# Computed mutations of a nanobody against *Rhizobium* acylphosphatase

Target, acylphosphatase from *Rhizobium* (the sequence may be one domain of it): MGPVTSHLQERMTIIGDLRAASFIPWIRRHAAKLGLSHSISHASSMRIELELSGPEELIDMMEVGCSLGPIDVWVESIERTVMIGETA

Starting nanobody: EVQLVESGGGLVQPGGSLRLSCAASGFTVSNYSMAWFRQAPGKEREGVSGIRPRTGSTYYADSVKGRFTISSDNAKNTVYLQMNSLRPEDTAVYYCARSRIAATIDLAENFYAYWGKGTLVTVSS

Predicted complex (target, then binder):
């Protein structure tokens, strides 16, 4: 039996008051520290679309981190959507 | 639009049972965590039980543990609260809530972004 934890490809849609210039760099650093592959396909003051690849437990940790974030942002919600066949 | 519609409340005698339902629309329950909260007259709203429908993980307040069971039917986009061995102190308006994020591990009110209008449960002789 292979590993219990599977690698997932997920999109996080982050909604809130995301105006702080430090949030995108923070996201990239946090994903890197967790060892997650990442890309950002959309970024605005109200919405960020973040694509992540890695174990679901680490994506959970990334989600928690984003929701607590650096000072000066307010994250209202994060939706997680499993990506199927969108990268290859 | 996100909507949460609770049903199943009513009047029941102590020791009785009720099953609450929360029909969700405008989002997929398995993309989030869901919870039941309650507010008795003159009291602060408090967390009762939570579930992460994708994984089936559940949480309960100490006051309801062993008596209440939270569950989900992801195909119907619906969350349930089975309430057994009801007591007068369970009398409250019960609210269904959707989390801000899927990985919520707490019944703290600030983790929940969307709320239903509530359903009244009265436990009385």
């Amino acid at each position: 039996m292979g590993p219990v934890t599977s690698h997932l490809q997920e999109r996080m849609t982050i909604i809130g008051d995301l105006r702080a210039a430090s949030f995108i760099p923070w996201i990239r650093r946090h994903a890197a520290k967790l060892g997650l592959s990442h890309s950002i396909s959309h970024a605005s003051s109200m919405r960020i679309e973040l694509e992540l690849s890695g174990p679901e437990e680490l994506i959970d940790m990334m989600e928690v981190g984003c929701s607590l974030g650096p000072i000066d942002v307010w994250v209202e919600s994060i939706e997680r959507t499993v990506m199927i066949g969108e990268t290859a | 639009e996100v909507q949460l519609v609770e049903s199943g409340g009513g009047l029941v005698q102590p020791g009785g049972s009720l099953r609450l339902s929360c029909a969700a629309s405008g989002f997929t329950v398995s993309n989030y965590s869901m919870a039941w909260f309650r507010q008795a007259p003159g009291k602060e709203r408090e967390g009762v039980s939570g579930i992460r429908p994708r994984t089936g993980s559940t949480y309960y307040a100490d006051s309801v543990k062993g008596r209440f069971t939270i569950s989900s039917d992801n195909a119907k986009n619906t969350v349930y609260l089975q309430m057994n061995s009801l007591r007068p102190e369970d009398t409250a308006v019960y609210y269904c809530a959707r989390s801000r994020i899927a990985a919520t591990i707490d019944l703290a009110e600030n983790f929940y972004a969307y709320w239903g209008k509530g359903t009244l449960v009265t436990v009385s002789s």

Numbering runs sequentially along each chain and does not follow an antibody scheme. The site on the target combines a helical face (Glu56, Asp60, Glu63, Val64, Ser67) with strand residues (Glu10 and Val75 to Val82). It is largely acidic, with small hydrophobic patches and one prominent positive charge, Arg80.

The starting nanobody meets this site with three loops. In CDR1, Asn31 hydrogen-bonds to target Glu79 and Tyr32 packs against it. In CDR2, Arg52 forms salt bridges with Glu56 and Asp60, and Arg54 forms one with Glu10, although both arginines lie close to the like charge of Arg80. In CDR3, Arg100, Ile101, Ala102 and Ala103 reach the strand edge and the helix. The structures and the binding outcomes below are all computed, not measured, so experiments could disagree with them.

Each mutant is compared with the current lead, the best design at that point, which is at first the starting nanobody.

## 1. Ile101Ser/Ala102Ser

The mutant Ile101Ser/Ala102Ser is predicted to bind much worse, and the current lead stands. In the lead, Ile101 packs against target Glu63, Val64, Ser67 and Ile78, while the backbone of Ala102 hydrogen-bonds to Glu63. The model finds no dependable placement for the mutant, so its contacts cannot be read. Replacing a greasy side chain with small, polar serine probably weakens the hydrophobic contact, but the two mutations are not separated here.

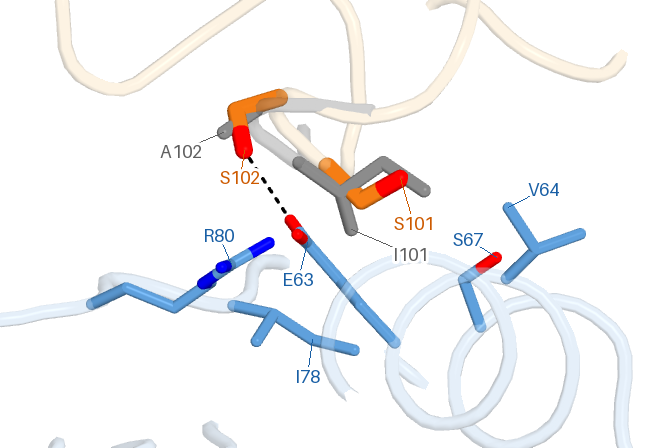
Close-up of Ile101Ser/Ala102Ser, with the old side chains in gray, the new ones in orange and target residues including Glu63, Val64, Ser67 and Ile78 in blue. The close-ups each come from a single predicted structure, whose polar contacts are dashed; only those that persist from model to model count as bonds in the text.

## 2. Arg100Thr

Arg100Thr is much less likely to bind, by the model, and is not carried forward. The side chain of Arg100 hydrogen-bonds to the backbone of target Val75 and Glu76, and its own backbone pairs with that of Ile78. With threonine, the predicted complex loses its definition. A likely reason is size: threonine is too short to replace the long arginine side chain.

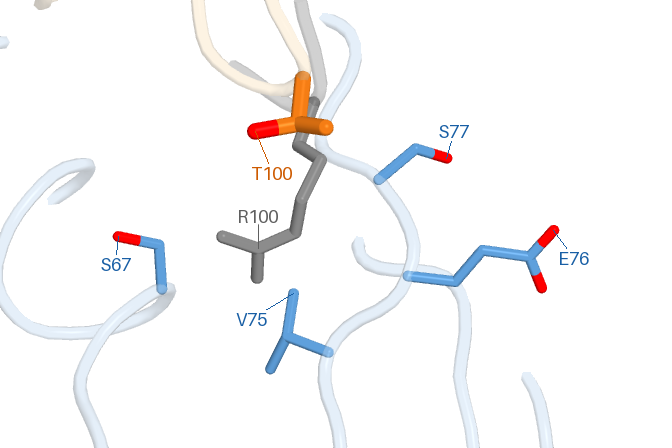
Close-up of Arg100Thr with target residues Ser67, Val75, Glu76 and Ser77.

## 3. Asn31Asp

Asn31Asp, in CDR1, is predicted to bind much worse, so the current lead is unchanged. Asn31 hydrogen-bonds to target Glu79 and packs against Glu79 and Arg80. The mutant has no trustworthy pose to compare. Aspartate is close to asparagine in size but carries a negative charge, which probably sits poorly beside Glu79.

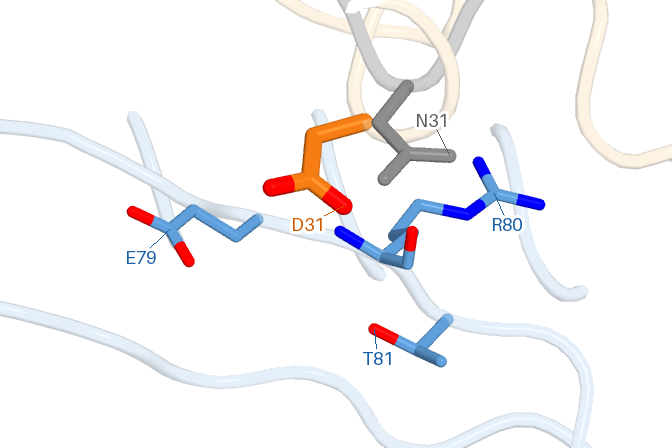
Close-up of Asn31Asp with target residues Glu79, Arg80 and Thr81.

## 4. Arg54Lys/Arg100Tyr

By the model, Arg54Lys/Arg100Tyr is much less likely to bind than the current lead, which is kept. Arg54 forms a salt bridge with target Glu10, and Arg100 makes the strand contacts described above. Neither new residue can be placed with confidence. Lysine keeps the positive charge at 54, whereas tyrosine removes it at 100. Since Arg100Thr alone is also predicted to be damaging, the loss of Arg100 may account for much of the result, but the pair does not settle this.

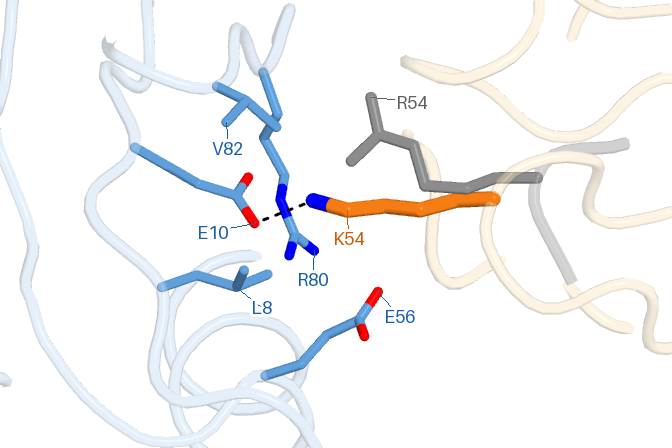
Close-up of Arg54Lys with target residues Glu10, Glu56, Arg80 and Val82 among those drawn.

## 5. Tyr32Phe

Tyr32Phe is predicted to bind better and becomes the current lead. Tyr32 packs against target Glu79; Phe32 keeps that contact and adds packing against Ile78. The mutation removes only a hydroxyl, and the less polar ring probably suits the neighboring isoleucine better.

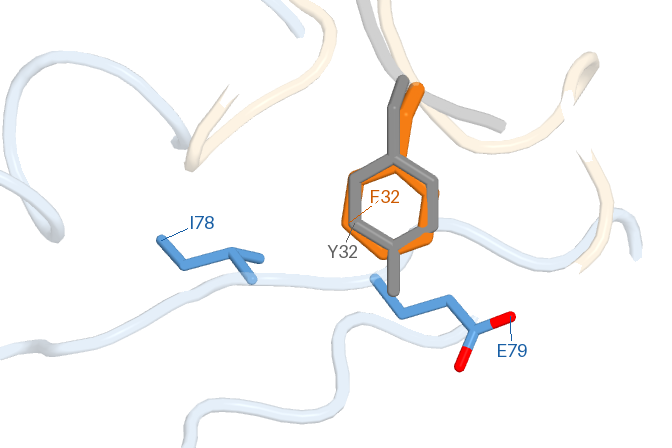
Close-up of Tyr32Phe with target residues Ile78 and Glu79.

## 6. Ser99Gly/Asn110Gly

With Ser99Gly/Asn110Gly added to Phe32, the mutant is predicted to bind better again, and both mutations are carried forward. Both positions lie in CDR3, but neither has a steady contact with the target before or after the change. The contacts therefore do not explain the gain, nor do they show which glycine matters.

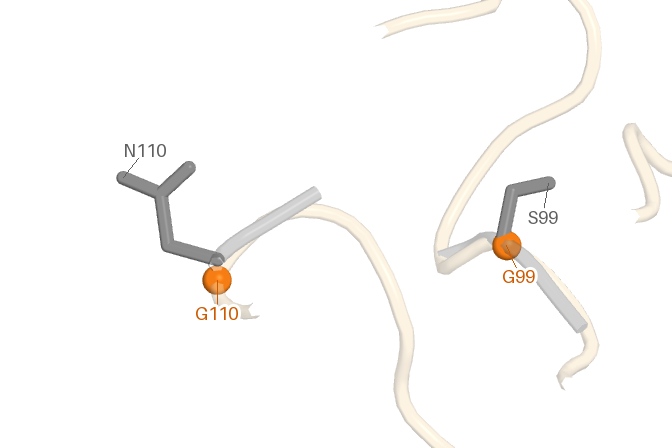
Close-up of Ser99Gly/Asn110Gly, where no target residue is close enough to be drawn.

## 7. Phe32Tyr/Ala103Val

Phe32Tyr/Ala103Val, which restores the original tyrosine and enlarges residue 103, is predicted to bind much worse. The current lead keeps Phe32 and Ala103. Tyr32 still packs against target Glu79. Val103 keeps its backbone hydrogen bond to Glu63 and its packing against Asp60, but trades packing against Glu63 for Val64. These shifts look too small to explain so large a loss, and the two mutations cannot be judged separately.

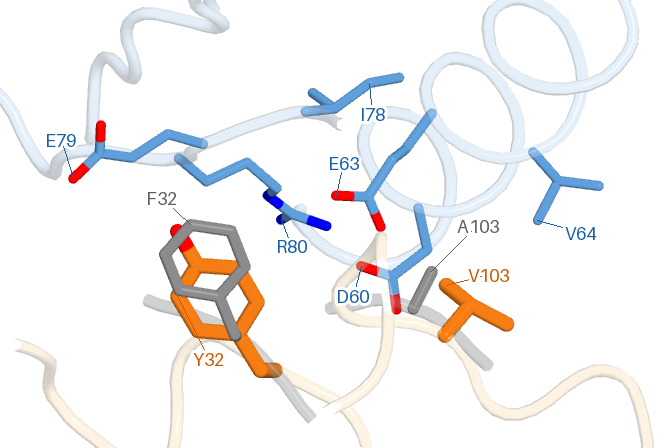
Close-up of Ala103Val/Phe32Tyr with target residues including Asp60, Glu63, Val64 and Glu79.

## 8. Ala103Ser/Phe111Gln

Ala103Ser/Phe111Gln is more likely to bind, by the model, and becomes the current lead. Ala103 packs against target Asp60 and Glu63 and bonds to Glu63 through its backbone. Ser103 keeps that backbone bond and the packing against Asp60, and its side chain adds hydrogen bonds to Asp60, Glu63 and Arg80. Elsewhere, the backbone of Asn31 now pairs with that of Arg80. A small hydroxyl plausibly suits this charged patch. Residue 111 has no steady target contact in either form, yet its share in the gain remains untested.

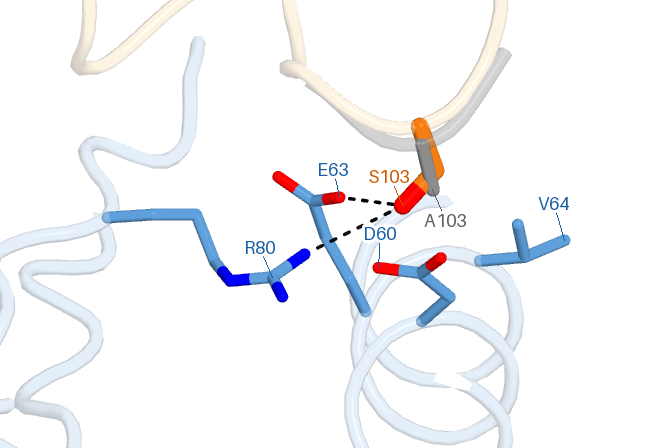
Close-up of Ala103Ser with target residues Asp60, Glu63, Val64 and Arg80.

## 9. Arg54Ala/Ile101Thr

Arg54Ala/Ile101Thr is predicted to bind much worse, leaving the current lead in place. In this lead, Arg54 forms salt bridges with target Glu10 and Glu56 and packs against Val82, while Ile101 fills the patch formed by Glu63, Val64, Ser67 and Ile78. The mutant's interface is too uncertain to interpret. Alanine gives up the charge at 54 and threonine is more polar than isoleucine, so either change could plausibly hurt.

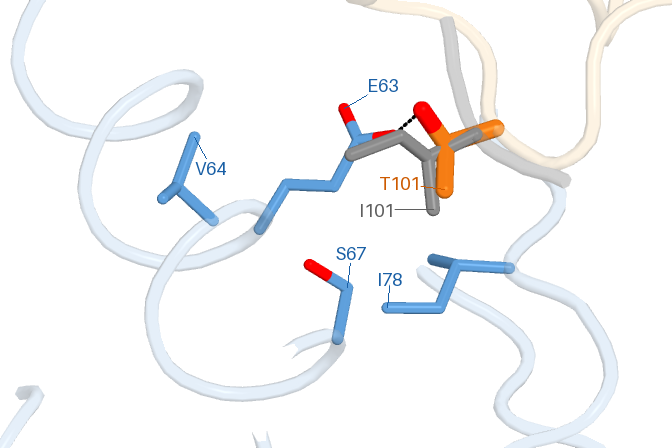
Close-up of Ile101Thr with target residues Glu63, Val64, Ser67 and Ile78.

## 10. Ser103Pro

Ser103Pro is much less likely to bind, by the model, and Ser103 is retained. The lead's serine hydrogen-bonds to target Asp60, Glu63 and Arg80 through its side chain and to Glu63 through its backbone. The model cannot place the proline version reliably. Proline has no hydroxyl to replace those side-chain bonds, which may be part of the cause.

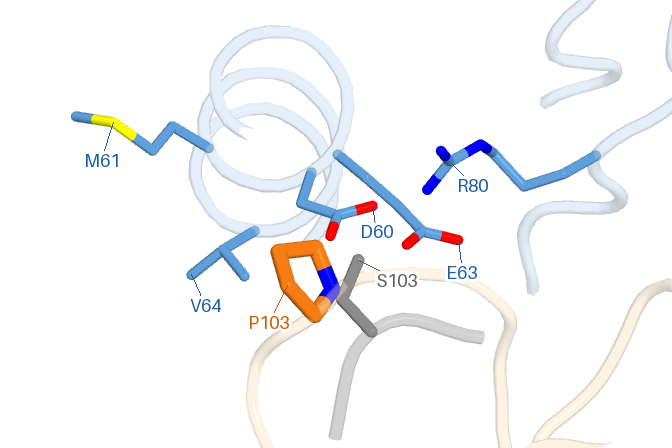
Close-up of Ser103Pro, laid onto the earlier design's pose, with target residues including Asp60, Glu63 and Arg80.

## 11. Ile101Thr

Ile101Thr, now without a change at Arg54, is predicted to bind much worse, and the current lead remains. The packing of Ile101 against target Glu63, Val64, Ser67 and Ile78 has no readable counterpart in the mutant. This mutation alone is therefore enough for a large predicted loss, probably because threonine is smaller and more polar. The effect of Arg54Ala stays unknown.

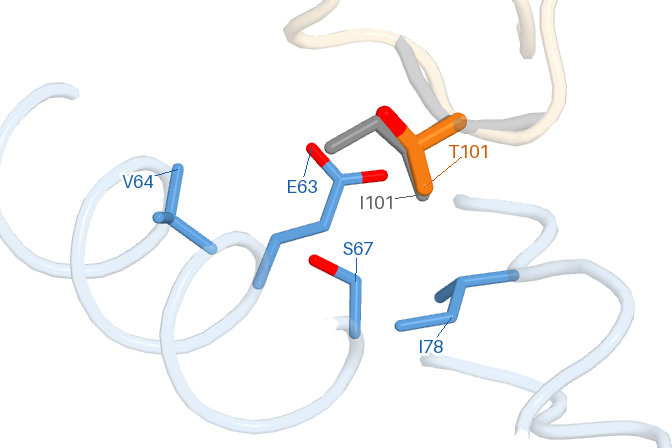
Close-up of Ile101Thr in the current lead, with target residues Glu63, Val64, Ser67 and Ile78.

## 12. Asn31Asp/Phe32Tyr

Asn31Asp/Phe32Tyr is predicted to bind much worse, so neither mutation is kept. Asn31 now has its backbone pairing with target Arg80 as well as its contacts with Glu79, and Phe32 packs against Ile78 and Glu79. No firm pose emerges for the mutant. The added negative charge near Glu79 is again a plausible problem, though the pair does not isolate it.

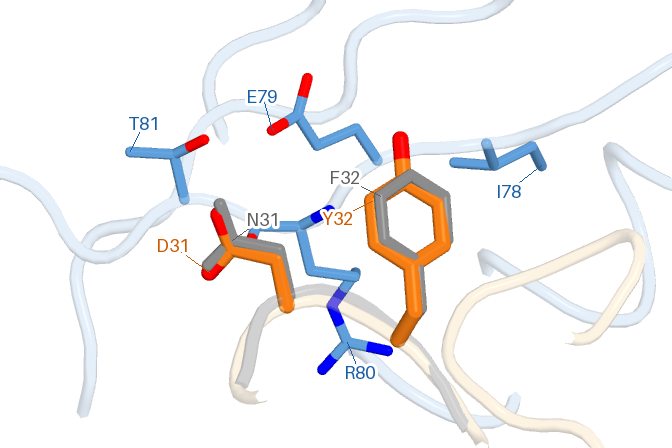
Close-up of Asn31Asp/Phe32Tyr, laid onto the earlier design's pose, with target residues Ile78, Glu79, Arg80 and Thr81.

## 13. Asn31Asp

Asn31Asp alone, in the current lead, is much less likely to bind, by the model, and is rejected. This time the contacts can be read. Asp31 loses the hydrogen bond and packing at target Glu79 and keeps only a marginal contact with Arg80. Arg54 stops packing against Val82, and the side chain of Ser103 exchanges its bonds to Asp60 and Arg80 for one to the backbone of Asp60. Arg100 gains packing against Glu76. Repulsion between Asp31 and Glu79 would fit the lost contact.

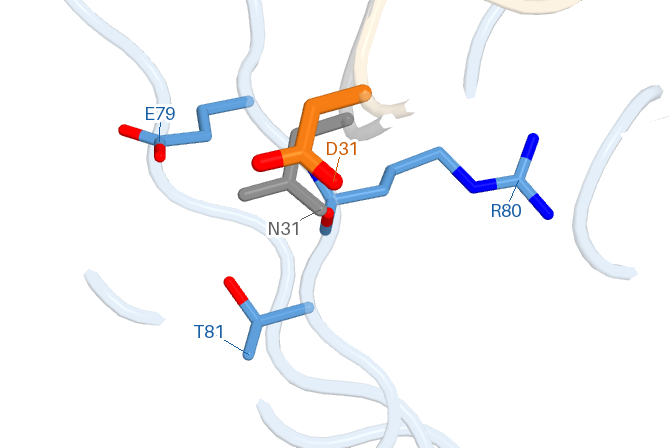
Close-up of Asn31Asp in the current lead, with target residues Glu79, Arg80 and Thr81.

## 14. Asn31Lys

Asn31Lys is predicted to bind worse, though the drop is smaller than for Asn31Asp, and the current lead holds. Lys31 forms a salt bridge with target Glu79 and packs against it, but the contacts with Arg80 vanish. Arg52 loses its salt bridge with Glu56, and Arg54 loses both its salt bridge with Glu10 and its packing against Val82. Arg100 gains packing against Glu76. A further positive charge near Arg80 may offset what the new salt bridge offers.

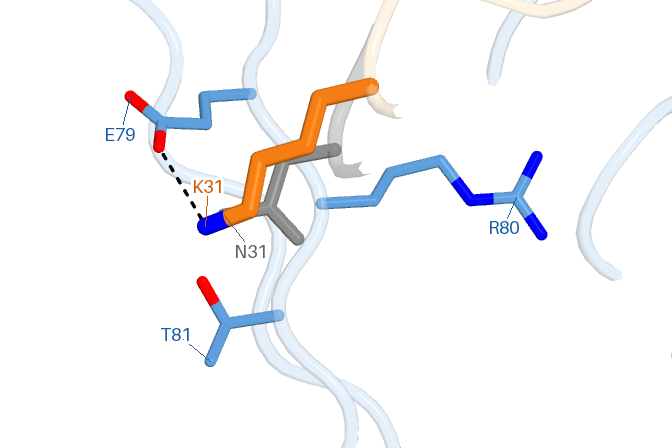
Close-up of Asn31Lys with target residues Glu79, Arg80 and Thr81.

## 15. Tyr114Lys

Tyr114Lys is predicted to bind about as well as the current lead, which stays as it is. Tyr114, late in CDR3, hydrogen-bonds to target Glu76; Lys114 makes only a faint contact there. The opposite charge forms no clear salt bridge, and losing the hydrogen bond seems to cost little.

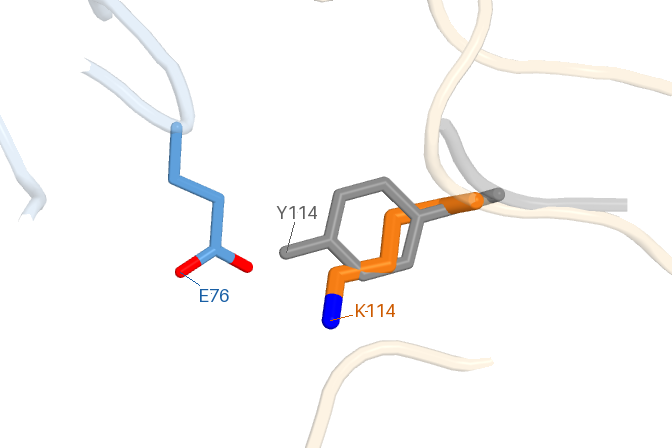
Close-up of Tyr114Lys with target residue Glu76.

## 16. Asn31Val

Asn31Val is much less likely to bind, by the model, so Asn31 is retained. Val31 still packs against target Glu79 but loses the hydrogen bond there and both the packing and the backbone pairing with Arg80. Arg54 also stops packing against Val82. Valine's nonpolar side chain cannot replace asparagine's hydrogen bond, a likely part of the loss.

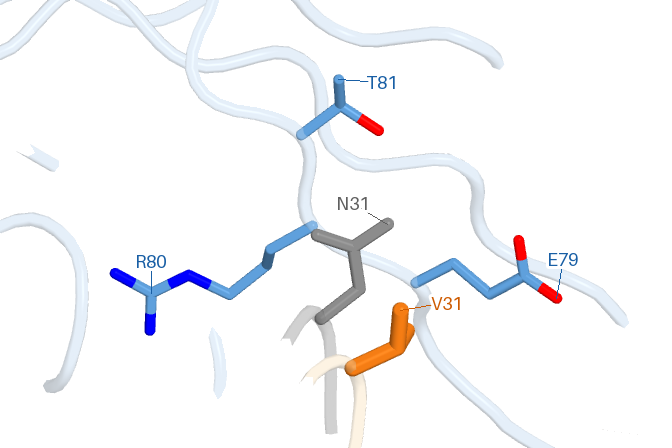
Close-up of Asn31Val with target residues Glu79, Arg80 and Thr81.

## Overall best design

The overall best is the lead established by Ala103Ser/Phe111Gln, which also carries Tyr32Phe and Ser99Gly/Asn110Gly. It is predicted to bind far better than the starting nanobody, with a confident modelled interface.

Final nanobody: EVQLVESGGGLVQPGGSLRLSCAASGFTVSNFSMAWFRQAPGKEREGVSGIRPRTGSTYYADSVKGRFTISSDNAKNTVYLQMNSLRPEDTAVYYCARGRIASTIDLAEGQYAYWGKGTLVTVSS

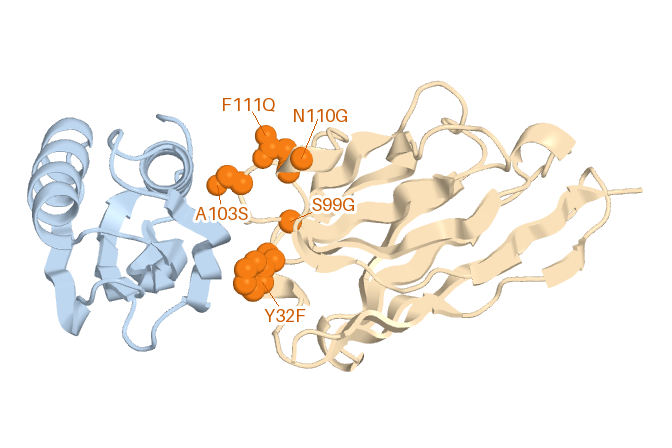
The whole final complex, with the target in pale blue, the binder in pale orange and the side chains that differ from the start as orange spheres.

## What this target wants from a binder

The predictions favor a polar, uncharged residue at binder position 31. Asparagine serves both target Glu79 and Arg80, while aspartate, lysine and valine all fare worse. Next to it, phenylalanine is favored at 32 for packing near Ile78.

In CDR3, position 100 appears to need arginine's reach to the strand backbone, and position 101 a bulky hydrophobic side chain against Val64 and Ile78; threonine alone is costly at either. At 103, small, hydrogen-bonding serine looks best, although its gain came together with Phe111Gln. Proline should be avoided there, and valine is doubtful, having been tried only alongside Phe32Tyr.

Arg52 and Arg54 match the acidic residues Glu10, Glu56 and Asp60, so keeping them is sensible, but Arg52 was never changed and Arg54 never changed alone. Position 114 tolerates lysine. The glycines at 99 and 110 are worth keeping as a pair, for reasons the contacts do not reveal. Above all, the predictions warn against negative charge beside Glu79 and polar substitutes for Ile101.